# Designing a minibinder against a bacterial four-helix bundle

The target was a bacterial four-helix bundle protein, possibly one domain of a longer chain.

Target sequence: MTSQLRRAAVSVPSNIAEGQGRRTAGEFLNALSIAHGSLREIETQLMLAERLKLIQSKTLESLLNQTTEIGKMLNGLSNSLRKKRTL

Its binding site was almost entirely helical. Nonpolar target residues such as F28, A35, I42, I70, M73 and L77 lay alongside charged ones such as E27, E69 and K84. The starting binder, 92 residues long, faced this surface with its second and third helices.

Starting binder: DEIEDMLEEVEEELEELKKEVDDDDEILNMLINFFEMIKNGYKKAKKLAEEDDDDDDDDEKDLKLALKIIKKMLKLLTVLIKEYKKYIKANQ

Folding the sequences together gives this model.
Amino acid sequence: MTSQLRRAAVSVPSNIAEGQGRRTAGEFLNALSIAHGSLREIETQLMLAERLKLIQSKTLESLLNQTTEIGKMLNGLSNSLRKKRTL
Amino acid sequence: DEIEDMLEEVEEELEELKKEVDDDDEILNMLINFFEMIKNGYKKAKKLAEEDDDDDDDDEKDLKLALKIIKKMLKLLTVLIKEYKKYIKANQ
């Protein structure tokens, strides 16, 4: 049974395999949310480290470029997975 | 597997770093927590790939993106560990 069959038959119960797929995607979305939080925590510590002169400003800029790129990729993947859950 | 090799290498670097600082070091704990998050993300990405329908080309694209993200996070973590080791040695 597919997600399209579920929507076409509005009150038809889902099968077990379809339910597992949605639960696993939800678990992955939770993991991506945790990754976003960890990334922001790292960015905060990097800015603190630069303010405390533990790293140079050039080093901070390079690392923040990396965290920004990763954050954009996390957003893209999260959006893709959300679309799969709503089908 | 390239990511599994990278995970093993980073874990070894973190074990070395643990010998240089106290167990309650805030930066060490942040690095360890980031590493554990990456490991868990990799495990979940593999699990999602095992449960995806082969008829959906977007599932393969999502897996490739997830693995690329994991590689970039591991590379970032490697740089963070190296920068912290440099700081520690400069202050010993």

All structures and binding outcomes here were predictions, with no affinity measurements behind them. Every edit was made in the binder, and each variant was compared with the reference, the best design up to that point.

## 1. A45V, I69G and K72A

With A45V, I69G and K72A, predicted binding weakened. Binder A45 had grazed target F28, binder I69 had packed against target M73, L74 and L77, and binder K72 had formed a salt bridge with target E69. The variant could not be placed reliably. Lost packing and charge pairing were plausible causes, but the edits could not be separated.

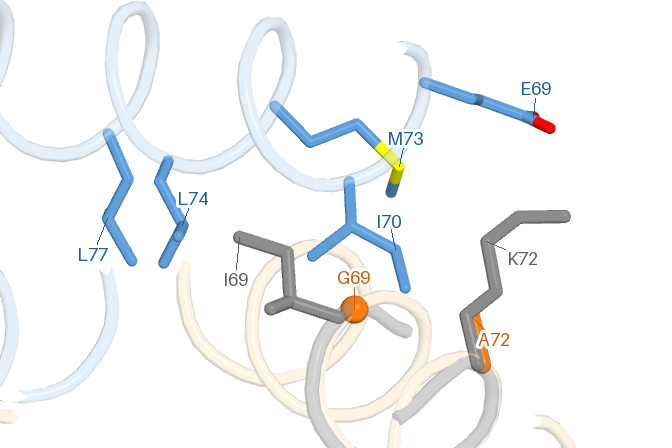
K72A and I69G overlaid on the reference pose near target E69, I70, M73, L74 and L77, with old side chains gray, new ones orange and target residues blue. Each close-up shows one of several predicted models, with close polar atoms joined by dashes; the description keeps to bonds found in a majority of the models.

## 2. I69V, M73K and L76H

Carrying I69V, M73K and L76H, the binder was predicted to interact far more weakly than the reference. Binder M73 and L76 had both rested against target I70. No dependable pose emerged, but shortening binder I69 while bringing polar groups onto this nonpolar patch probably made a poor combination.

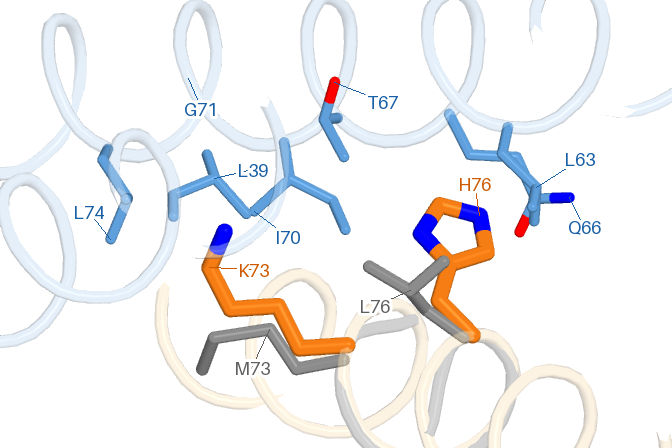
L76H and M73K overlaid on the reference pose near target Q66, T67 and I70.

## 3. K72P

Taken on its own, K72P appeared to disfavor binding in the model. Besides pairing with target E69, the lysine had lain against target I70 and M73. Proline carries no charge and tends to disrupt helices. Either could have mattered, and the binding geometry was too uncertain to tell.

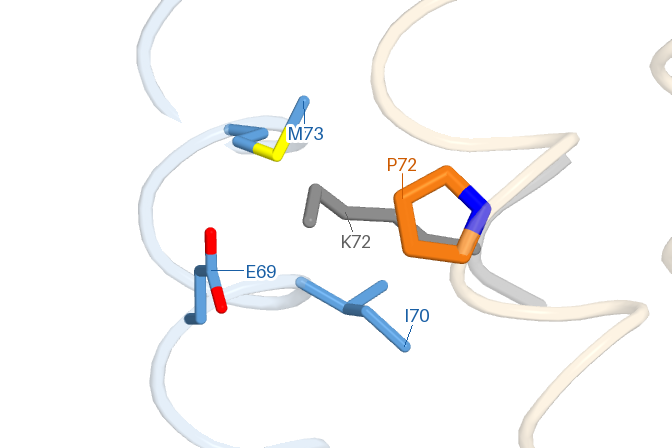
K72P overlaid on the reference pose beside target E69, I70 and M73.

## 4. A66V, K68M and K72S

For A66V, K68M and K72S, the predicted direction of binding was downward. Binder A66 had touched target F28, and binder K68 had touched target M73. The new contacts could not be established. Like the earlier K72 replacements, serine could not form the salt bridge to target E69, a possible shared cause.

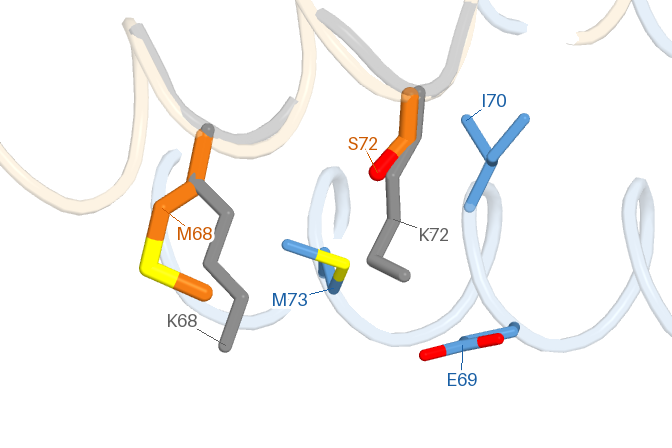
K72S and K68M overlaid on the reference pose beside target E69, I70 and M73.

## 5. M37A

Carrying M37A, the binder was predicted to bind far better than the reference. Methionine had contacted target A35, whereas alanine reached both I34 and A35. Elsewhere, binder F34 gained packing with target L39, binder L80 with target L46, and binder K44 formed a salt bridge with target E27. The smaller side chain probably let the helices settle together more closely. This variant became the reference.

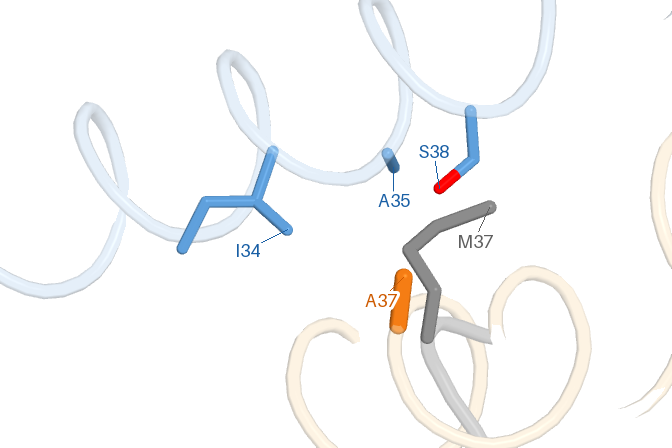
M37A beside target I34, A35 and S38.

## 6. I69Y

After I69Y, the modelled interface was plausibly much less stable. Isoleucine had fitted against target M73, L74 and L77, while the tyrosine variant had no trustworthy pose. A bulky ring with a hydroxyl group may have been too large or too polar for that spot.

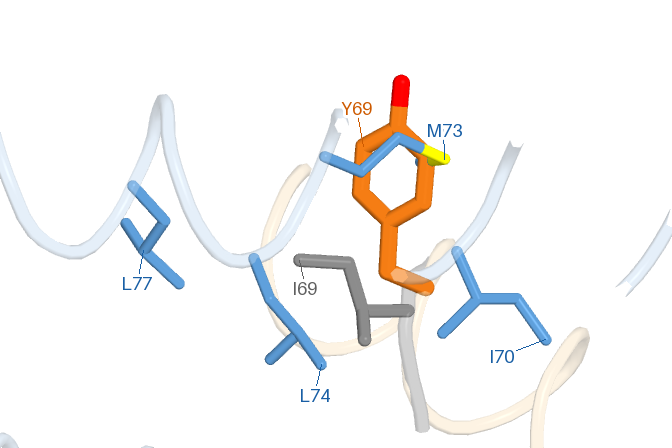
I69Y overlaid on the reference pose among target I70, M73, L74 and L77.

## 7. A37S, K44R and L76I

With A37S, K44R and L76I, computed binding weakened sharply. Serine lost the contact with target I34. Arginine kept the salt bridge to target E27 but lost target A31, and isoleucine traded target I70 for L39 and T67. Binder K47 also left target T24. New contacts elsewhere apparently did not compensate, though no single edit could be blamed.

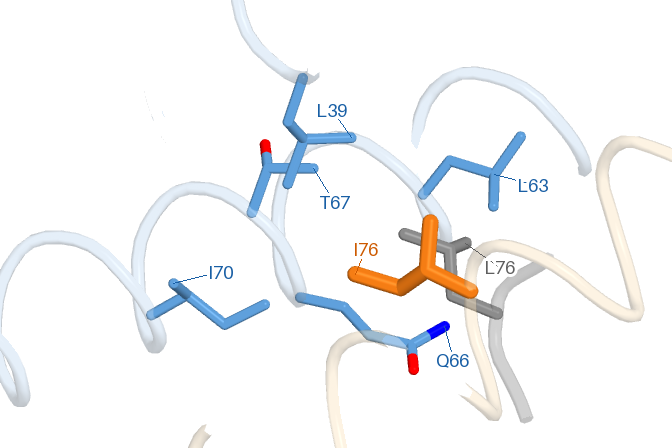
L76I among target L39, L63, Q66, T67 and I70.

## 8. E26S, L65F and E83L

Carrying E26S, L65F and E83L, the binder formed a stronger predicted interaction than the reference. Binder position 26 made no lasting target contact in either form. Phenylalanine covered target M73 and L77, as leucine had, but offered a broader surface. Binder E83 had grazed target T59, and L83 also brushed I55 and L63. Added nonpolar surface may have helped, although the credit could not be divided. All three edits were carried forward.

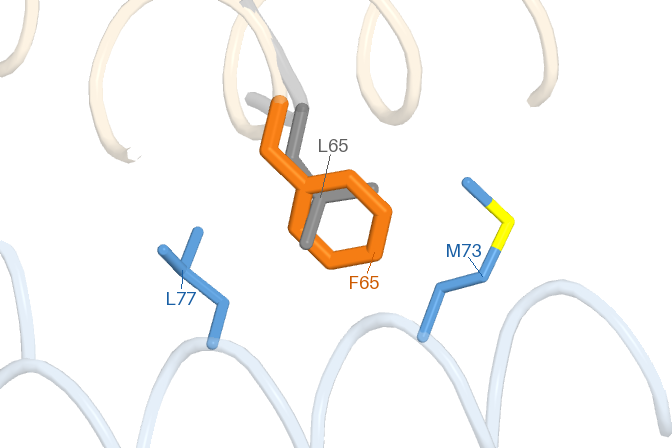
L65F against target M73 and L77.

## 9. D59A

By itself, D59A appeared to disfavor predicted binding strongly. Aspartate had formed a salt bridge with target K84, which alanine only skimmed. Binder L80 also lost target L46, far along the same binder helix. The charge pair therefore seemed to help seat that helix.

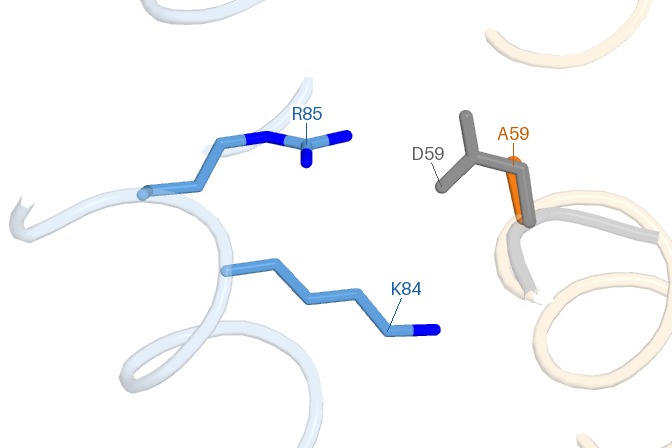
D59A near target K84 and R85.

## 10. A37N

For A37N, the computed direction of binding was downward. Asparagine kept alanine's contacts with target I34 and A35 and added a hydrogen bond to target S38. That bond may not have repaid the cost of fitting a larger, polar group into a close junction between helices.

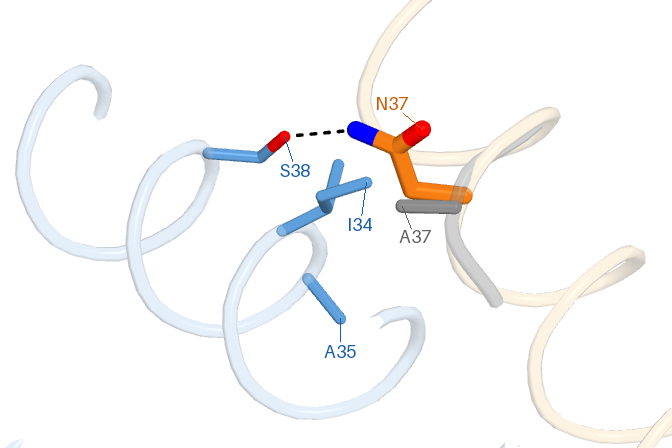
A37N beside target I34, A35 and S38.

## 11. L48M

Carrying L48M, the binder was expected to bind about as well as the reference. Methionine preserved leucine's packing against target A25 and F28 but lost T24. The two similarly sized nonpolar side chains seemed interchangeable here, and leucine was retained.

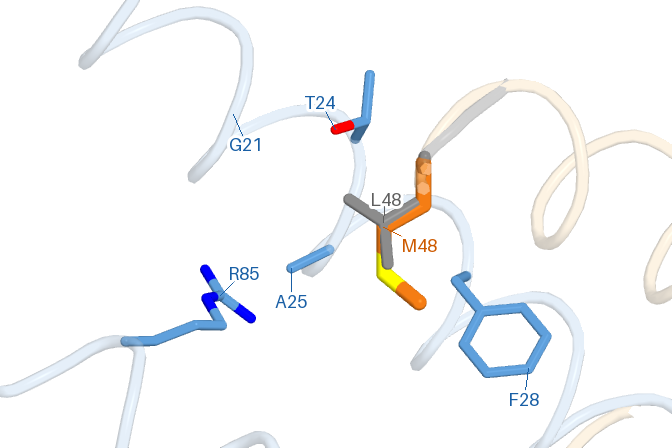
L48M near target T24, A25 and F28.

## 12. L83S

The predicted interface after L83S was plausibly far less stable. Leucine had only lightly touched target I55, T59 and L63. Serine made no persistent contact, and binder L80 lost target L46. Such light contacts hardly explained so large an effect, though leucine may have supported the neighboring packing.

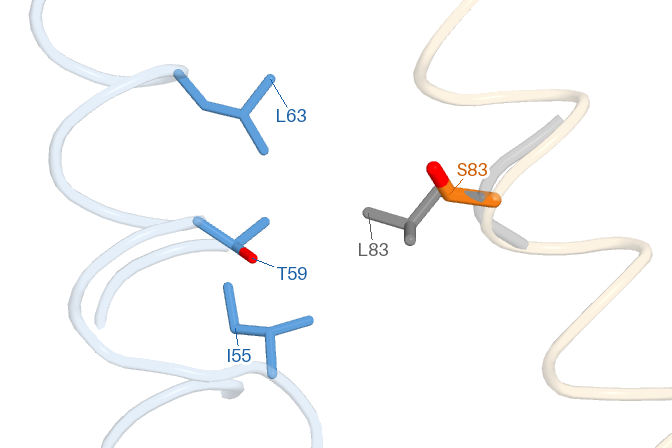
L83S near target I55, T59 and L63.

## 13. F34Y

With F34Y, modelled binding weakened. Both rings lay against target S38, L39 and I42. Elsewhere, binder M73 gained target A35 while binder L48 lost target A25. These shifts did not clearly explain the decline, but placing a hydroxyl in largely nonpolar surroundings may have been costly.

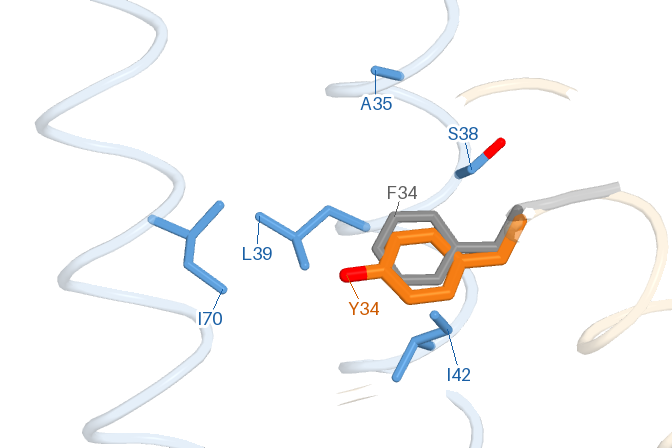
F34Y among target A35, S38, L39, I42 and I70.

## 14. L48Y

Carrying L48Y, the binder formed a stronger computed interaction than the reference. Tyrosine kept target A25 and F28, gave up T24 and reached L81, while binder K44 packed against target A31. The ring probably helped by spanning two target helices, which neither leucine nor methionine had done. This variant became the reference.

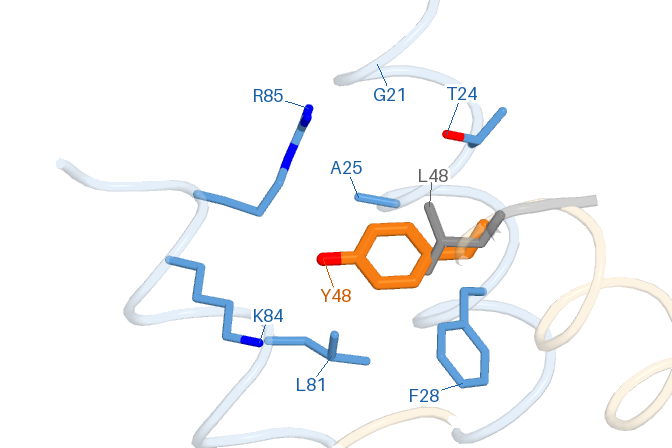
L48Y near target T24, A25, F28 and L81.

## 15. A37L, D59E and L83F

Taken together, A37L, D59E and L83F appeared to disfavor binding strongly in the prediction. Leucine touched target I34 but lost A35. Glutamate, despite its charge, only grazed target K84, and phenylalanine leaned on target T59. Binder F34 and L80 lost target L39 and L46, respectively, contacts that had appeared with M37A. The larger side chains may jointly have pushed the helices apart.

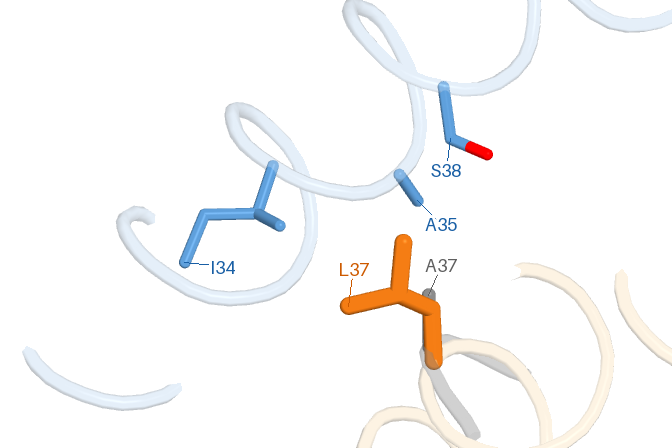
A37L beside target I34, A35 and S38.

## 16. A45V

For A45V, the expected direction of binding was downward. Valine touched target F28, as alanine had, but binder K44 lost its salt bridge to target E27 and its contact with A31, and binder M30 left target I42. Although other contacts formed, the branched side chain seemed to shift the binder's second helix unfavorably.

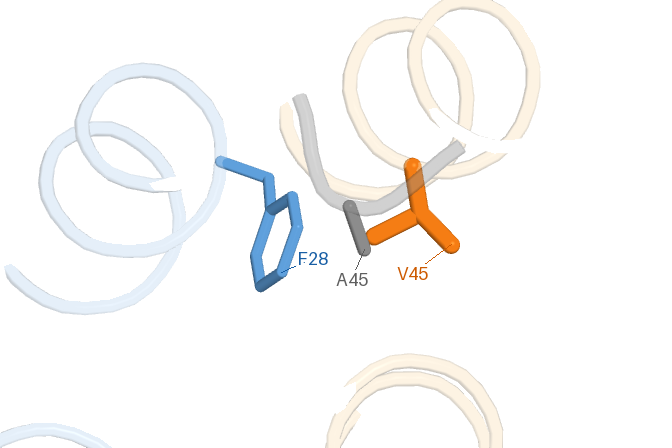
A45V against target F28.

## What the predictions favor

The best design was variant 14, which carried E26S, M37A, L48Y, L65F and E83L. Its modelled interface was confident, and its predicted binding was far better than that of the starting binder.

Final binder: DEIEDMLEEVEEELEELKKEVDDDDSILNMLINFFEAIKNGYKKAKKYAEEDDDDDDDDEKDLKFALKIIKKMLKLLTVLIKLYKKYIKANQ

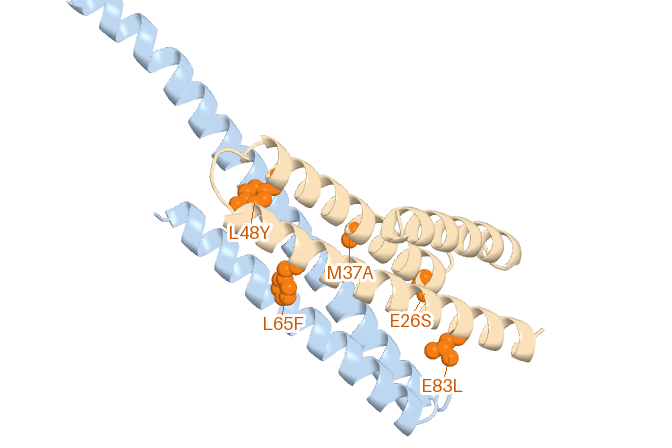
The final complex, with the target pale blue, the binder pale orange and side chains that differ from the start as orange spheres.

The predictions favored small nonpolar residues where the helices met closely: binder A37 against target I34 and A35, and binder A45 against target F28. They favored larger side chains nearby, with binder F34 on target L39 and I42, binder I69 on target M73, L74 and L77, and binder Y48 reaching from target F28 to L81. Leucine was preferred to serine at binder position 83. Binder F65, M73 and L76 added nonpolar packing but were never tested alone.

Charge pairs flanked this core. The clearest support was for binder D59 with target K84, while binder K72 paired with target E69 and binder K44 with target E27.

The changes to avoid, according to the predictions, were bulk or polarity at binder position 37, branching at 45, tyrosine at 34 or 69, proline at 72, and loss of the aspartate at 59.